The target is a BrnT family toxin from Luteibacter: MTGPRFEWDDEKARKNLSKHGITFTSAAEVFKDAWVLEEPDDRDYSEHRHIAIGVANRQTLFVVFTPRGESIRLISARKAARHEFTRYWNNRLLHA

The starting antibody Fv, with heavy (HC) and light (LC) chains each numbered sequentially: VH: QVQLVQSGAEVKKPGASVKVSCKASGYTFTRYYSSWVRQAPGQGLEWMGVINHLGNKHYAQKLQGRVTMTTDTSTSTAYMELRSLRSDDTAVYYCARKSPYSRIVWGQGTTVTVSS VL: DIQMTQSPSSLSASVGDRVTITCRASEDVGTYLSWYQQKPGKAPKLLIYAADNLLTGVPSRFSGSGSGTDFTLTISSLQPEDFATYYCQQKSDSPTFGQGTKLEIK

This is the structural model for those sequences.
């Protein structure tokens, strides 16, 4: 196995699918995107939460996660908002 | 100021491998993407692949199975290794990264010559 | 992979001329297209990204347009330093370059 292992709370995954139409299995694919944008979540002063903006299954997703050693714990996933989508693609277009 | 310094020219025989390094100096991002592009003599640019600081990679389909890209974050160095070299792999190999000023910074190029 | 075809492959023009170079994608790439300039013996230089966004420091005589499959790079008044080869690159999917357009000064 190459790449990180993923974990999540099954109840949160179910709620996320109901609310956003996105499974955590599909959201995990964002971490295979070579152009993924990762940064600390500004809204979380604990600094345990991070965000990733990346492409999975032809969609640009916004994923909230916590690094856990060799694993990534998924917290929520949704389609990127307009400004997040623009930020991802502008960054990608400024690489060769 | 960010500079990308690549390893020196290489002469290889068919079937060998080559590993080109690309070291960033000066101002360095903690999160970066290293792209690799090559150009055969008198020919156009060919995109080879990209690797990010997490080790995520995307290679040109033509090169799948022959190319490996890696990074060493402690030395700010990216590596591109091309195996099973053929004469048509003769090219100048460039690395590139995004700068903090929304520019692409290129290495000076590394000439790889594959001949019997 | 998405094929990028540039036209013309080469052209000669005089200082002051308006020059137009086109790039066609084999499938819809949206606006995810960049233009590069390369001079002999040098690494490429990004001029335009996202079809029409001019990078800071690039002269305003350069402009880009297009979306979908057809794209154009225009130099409104050619200068001696514009002698170079120009490449388009799509980034909608796995990036690919056009074959290049060599611009020679008469």

None of these binders has been made or assayed, so all structures and binding effects are predictions.

Engineered into the starting design, threonine in place of HC Leu54 and tryptophan in place of LC Lys91 greatly loosen predicted binding. Leu54 originally rests against target Glu38, while Lys91 contacts target Leu93 and Ala96 and hydrogen-bonds to Arg92 and His95. A bulky indole may not fit there, but the variant has no reliable docked structure to confirm this.

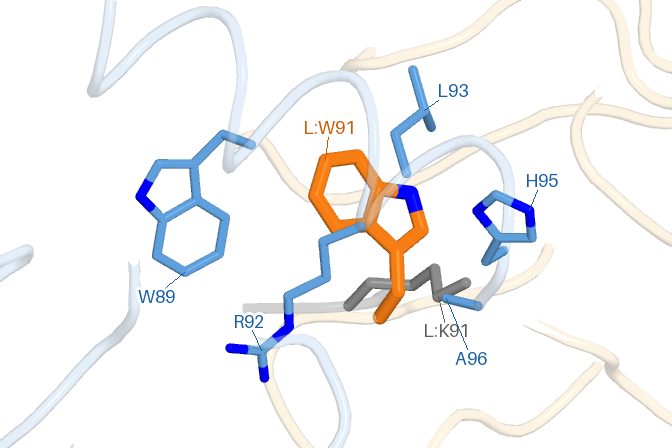
Tryptophan (orange) in place of LC Lys91 (gray), with target Trp89, Arg92, Leu93, His95 and Ala96 in blue. Only one of the repeated predictions is pictured each time, with dashes for its possible hydrogen bonds; the description keeps to bonds found in a majority of the models.

The next variant has glutamate in place of HC Arg31, isoleucine in place of HC Leu54, proline in place of LC Lys91 and arginine in place of LC Asp93. It is predicted to bind far more weakly. The original HC pair touches target Glu38, and both LC residues bond to target Arg92 through their backbones. No clear binding mode emerges, though like-charge repulsion and proline's constrained backbone are plausible causes.

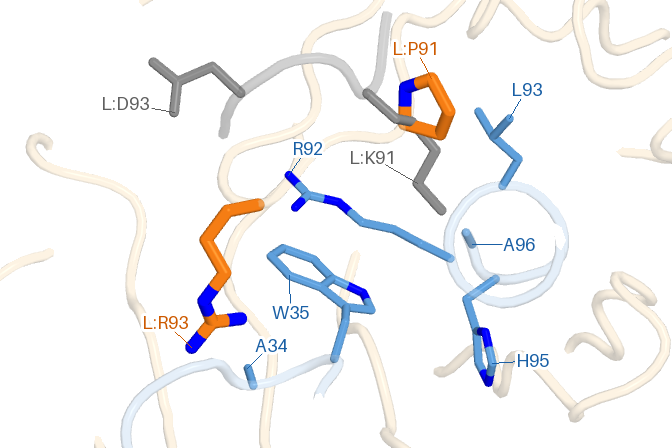
Proline in place of LC Lys91 and arginine in place of LC Asp93, overlaid on the earlier pose near target Arg92 and Leu93.

With leucine in place of both HC His58 and LC Pro95, the binder engages the target far less strongly in the model. Pro95 sits against target Trp35, which His58 only grazes. Losing the rigid proline may reshape its loop, but the new placement is too uncertain to tell.

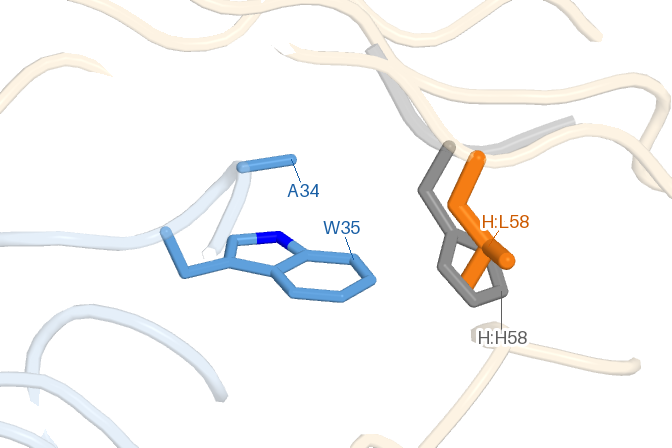
Leucine in place of HC His58, overlaid on the earlier pose beside target Ala34 and Trp35.

Tyrosine in place of HC Ser35 and leucine in place of LC Tyr32 sharply weaken computed binding. The small serine hydrogen-bonds to the backbone of Ala96, the target's last residue, and Tyr32 lies against target Trp89 and Leu93. The complex is unresolved, so crowding around Ala96 is only an inference.

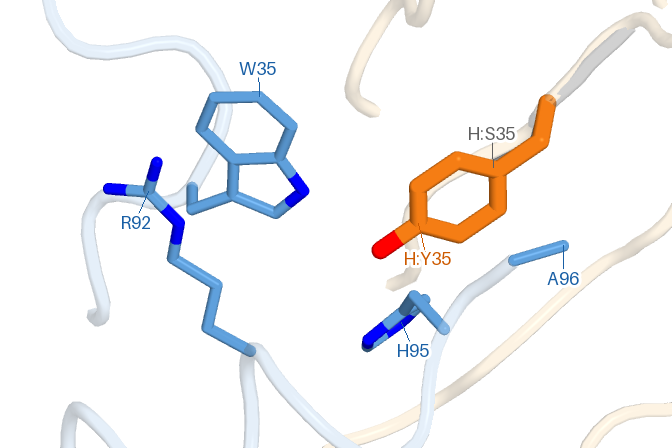
Tyrosine in place of HC Ser35, overlaid on the earlier pose near target Trp35, His95 and Ala96.

Next come aspartate in place of HC Lys98 and glutamine in place of LC Lys91. This binder is expected to bind far more weakly. Between them, the lysines touch target residues Leu93 through Ala96. Shorter polar side chains may lose the packing that lysine's hydrocarbon stem offers, although no dependable structure shows it.

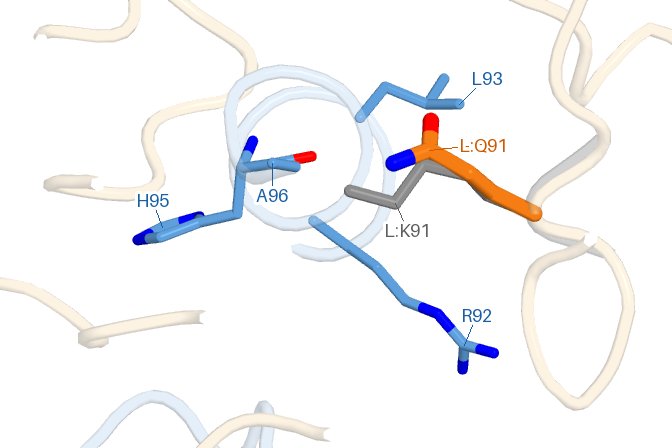
Glutamine in place of LC Lys91, overlaid on the earlier pose with target Arg92, Leu93, His95 and Ala96.

The variant with valine in place of HC Arg31 and glutamate in place of LC Ala50 is predicted to engage much less strongly. Arg31 meets target Glu38, and Ala50 brushes target Leu93. Removing a complementary charge or putting an acid beside leucine could each hurt, and the uncertain docking cannot separate them.

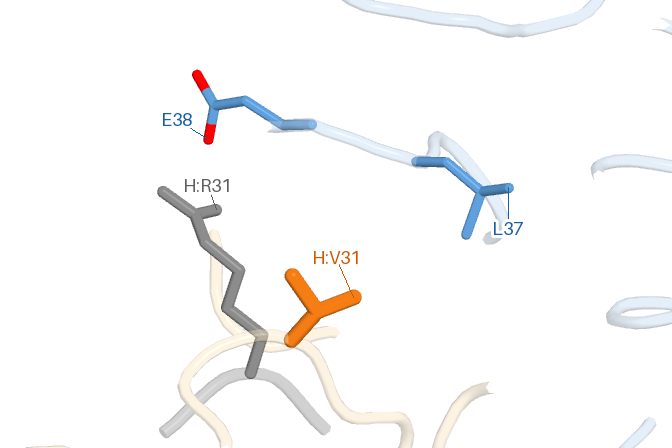
Valine in place of HC Arg31, with target Leu37 and Glu38.

Introducing asparagine in place of HC Tyr33 and methionine in place of HC Ser35 greatly loosens modelled binding. Tyr33 covers target Ala34, Trp35 and His95 and bonds to the backbone of Trp35 and Val36. Asparagine probably cannot span that surface, and methionine may crowd target Ala96, but the variant settles into no trustworthy arrangement.

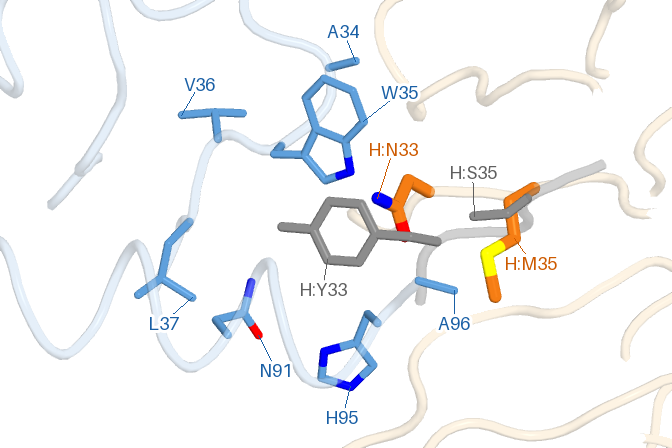
Asparagine in place of HC Tyr33 and methionine in place of HC Ser35, with target Ala34, Trp35, Val36, His95 and Ala96.

Another variant puts tyrosine in place of HC His53 and glutamate in place of HC His58. It is predicted to bind far more strongly and becomes the working design. Position 53 goes from no steady contact to grazing target Val36 and Glu38, while position 58 still only skims target Ala34 and Trp35. HC Asn56 gains a hydrogen bond to the backbone of target Asp33, but HC Trp47 and LC Pro95 lose their packing against target Trp35. These modest shifts do not explain so large a gain.

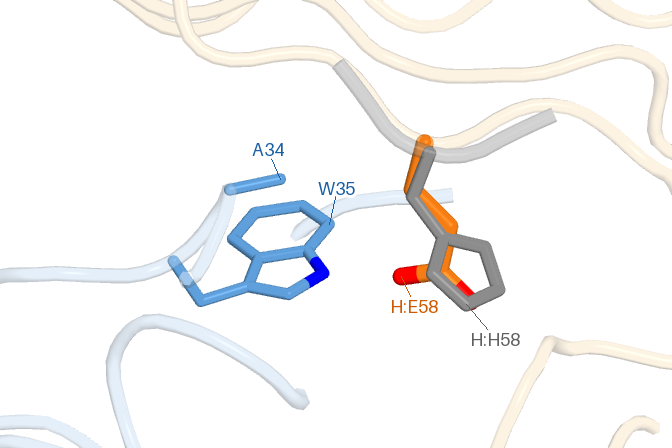
Glutamate in place of HC His58, with target Ala34 and Trp35.

With isoleucine in place of HC Ser35 and tryptophan in place of HC Ala96, predicted engagement falls far below that of the working design. Both original residues are small and lie near the target's own Ala96. No credible complex forms in the model, perhaps because the swaps remove serine's hydrogen bond and fill the space the target's tail needs.

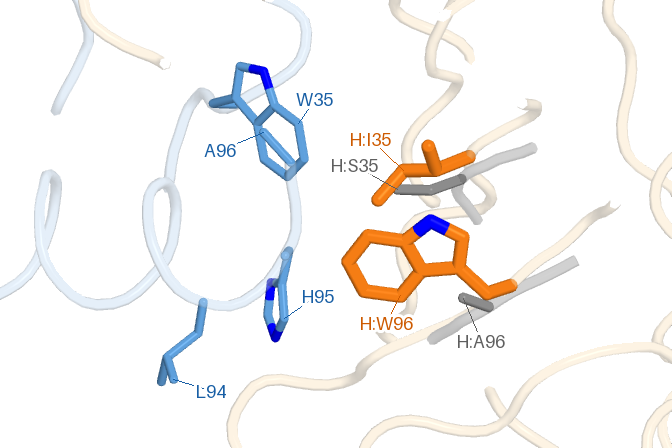
Isoleucine in place of HC Ser35 and tryptophan in place of HC Ala96, with target Leu94, His95 and Ala96.

Built into the working design, arginine in place of HC Ser35 and histidine in place of LC Tyr32 severely weaken expected binding. The serine's bond to target Ala96 and the tyrosine's packing against target Trp89 and Leu93 give way to an undefined interface. Every larger residue at HC position 35 has fared badly, suggesting a tight site, though each came with another swap.

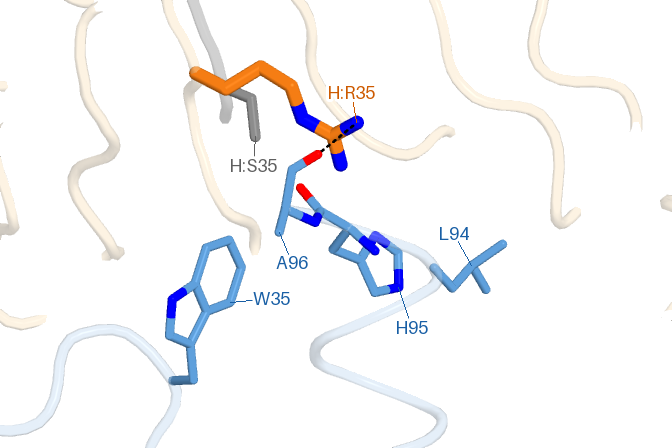
Arginine in place of HC Ser35, with target Trp35, Leu94, His95 and Ala96.

Now consider arginine in place of HC Leu54 and asparagine in place of HC Ser102. This binder is predicted to bind more strongly, and both swaps are kept. Arginine retains leucine's contact with target Glu38 and adds a salt bridge, a plausible source of the gain, while position 102 stays against target Leu94. HC Tyr53 also gains a bond to the backbone of target Val36, although LC Lys91 loses one to target Ala96.

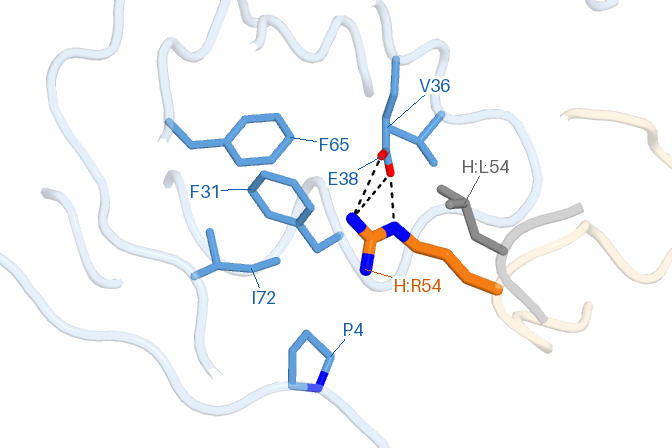
Arginine in place of HC Leu54, with target Phe31, Val36 and Glu38.

The variant with leucine in place of HC Lys98 and arginine in place of LC Tyr32 engages about as strongly as the working design in the model, and is not adopted. Leucine still touches target Leu94 and His95, and arginine still touches target Trp89 and Leu93. New packing of LC Leu46 against target Leu94 may be offset by lost LC backbone bonds to target Arg92.

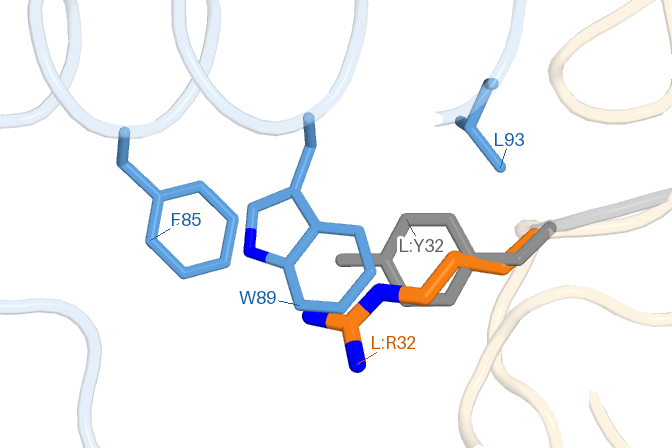
Arginine in place of LC Tyr32, with target Phe85, Trp89 and Leu93.

Together, isoleucine in place of HC Ser34, leucine in place of HC Lys98, aspartate in place of HC Asn102 and serine in place of LC Asp93 tighten predicted binding. All four join the working design. Position 34 makes no steady contact before or after, and the others keep their target partners: Leu94 and His95 for Leu98, Leu94 for Asp102, and Arg92 for Ser93. LC Leu46 again reaches target Leu94, this time with the Arg92 bonds intact. Better nonpolar packing may help, but no single swap can take the credit.

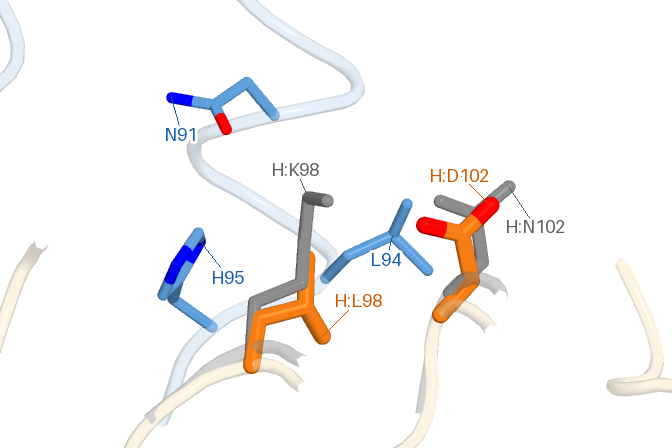
Leucine in place of HC Lys98 and aspartate in place of HC Asn102, with target Asn91, Leu94 and His95.

The following variant has lysine in place of HC Asn52 and phenylalanine in place of HC Asp102. Its computed binding is far weaker. Asn52 nestles against target Ala34 and bonds to its backbone, whereas the longer lysine bonds to target Val36, and HC Tyr53 loses its hold on Val36 and Glu38. Since phenylalanine still meets target Leu94, disruption around position 52 seems the likelier cause.

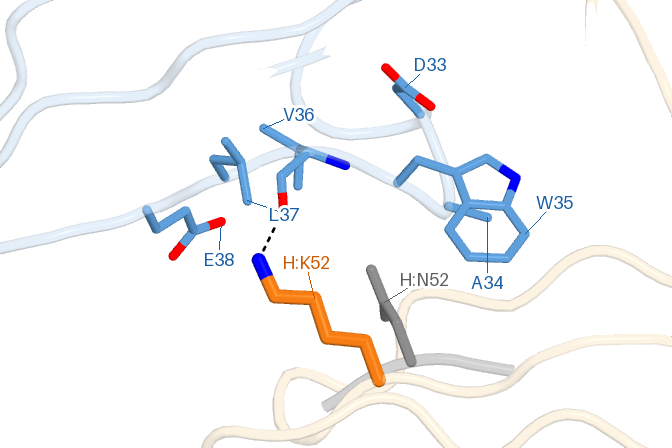
Lysine in place of HC Asn52, with target Asp33 through Glu38.

With tyrosine in place of HC Arg54, asparagine in place of HC Asp102, isoleucine in place of HC Arg103 and serine in place of LC Asp52, the binder is expected to engage less strongly. Tyrosine keeps contact with target Phe31 but trades the salt bridge to Glu38 for a hydrogen bond, and HC Asn56 loses target Asp33. Position 102 still meets target Leu94 and the other two make no steady contact, so the lost charge pairing is a reasonable suspect.

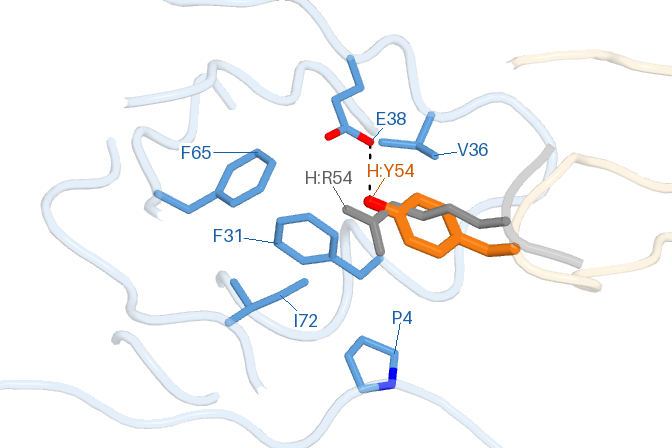
Tyrosine in place of HC Arg54, with target Phe31, Val36 and Glu38.

Added to the working design, histidine in place of HC Tyr53 and glycine in place of HC Leu98 loosen modelled binding. Histidine hydrogen-bonds to target Glu38 instead of the Val36 backbone. Glycine's backbone bonds to target His95, but leucine's packing against Leu94 and His95 is gone. The new bonds apparently do not repay the lost surface.

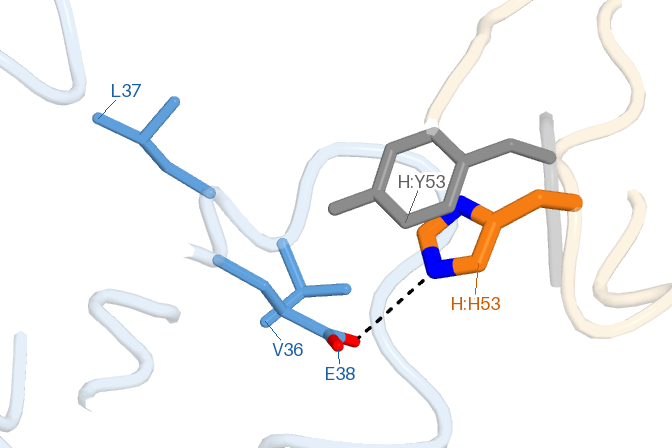
Histidine in place of HC Tyr53, with target Val36, Leu37 and Glu38.

The variant with glycine in place of HC Ala96 and glutamate in place of HC Leu98 is predicted to engage less strongly. Glycine gives up a faint contact with target Ala96. Glutamate touches and bonds to target His95, but neither it nor HC Ile104 now covers target Leu94, which probably prefers nonpolar company here.

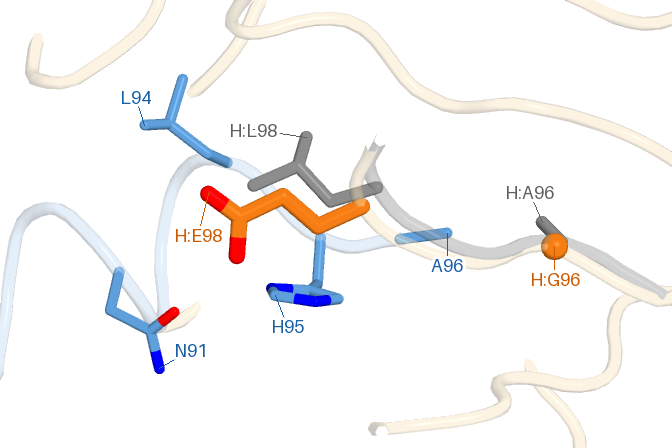
Glutamate in place of HC Leu98 and glycine in place of HC Ala96, with target Leu94, His95 and Ala96.

The best design overall carries HC Ile34, Tyr53, Arg54, Glu58, Leu98 and Asp102 with LC Ser93. Its interface is modelled with confidence, and it is predicted to bind far more strongly than the start: VH: QVQLVQSGAEVKKPGASVKVSCKASGYTFTRYYISWVRQAPGQGLEWMGVINYRGNKEYAQKLQGRVTMTTDTSTSTAYMELRSLRSDDTAVYYCARLSPYDRIVWGQGTTVTVSS VL: DIQMTQSPSSLSASVGDRVTITCRASEDVGTYLSWYQQKPGKAPKLLIYAADNLLTGVPSRFSGSGSGTDFTLTISSLQPEDFATYYCQQKSSSPTFGQGTKLEIK

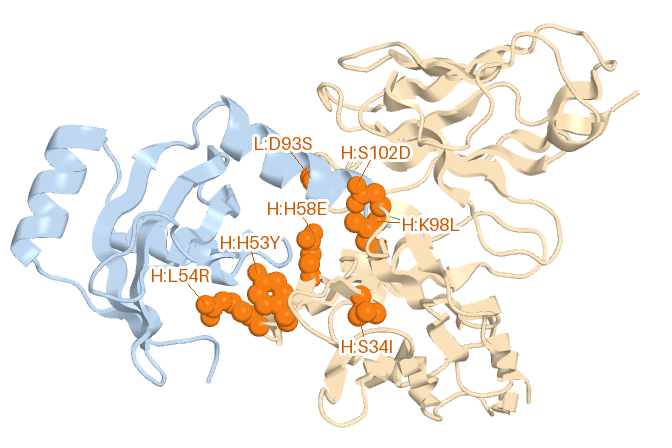
The final complex, with the target pale blue, the binder pale orange and side chains that differ from the start as orange spheres.

The predictions favor a binder that holds two stretches of this target. Along target Phe31 to Glu38, they favor arginines at HC 31 and 54 to pair with Glu38, tyrosines at HC 33 and 53 for packing and bonds to the target backbone, and compact asparagines at HC 52 and 56 for further backbone bonds.

At the target's C-terminal helix and tail, they favor nonpolar or aromatic surface around Leu93 and Leu94, supplied by HC Leu98 and Ile104 and LC Tyr32, Leu46 and Tyr49. Small, polar HC Ser35 receives target Ala96 alongside HC Trp47 and Trp106, while LC Lys91 bonds along the neighboring target residues. The changes to avoid appear to be bulk at HC 35, replacement of LC Lys91, a long side chain at HC 52, loss of the positive charge at HC 54, and glycine or an acid at HC 98. Because every variant combines swaps, each of these preferences remains an inference.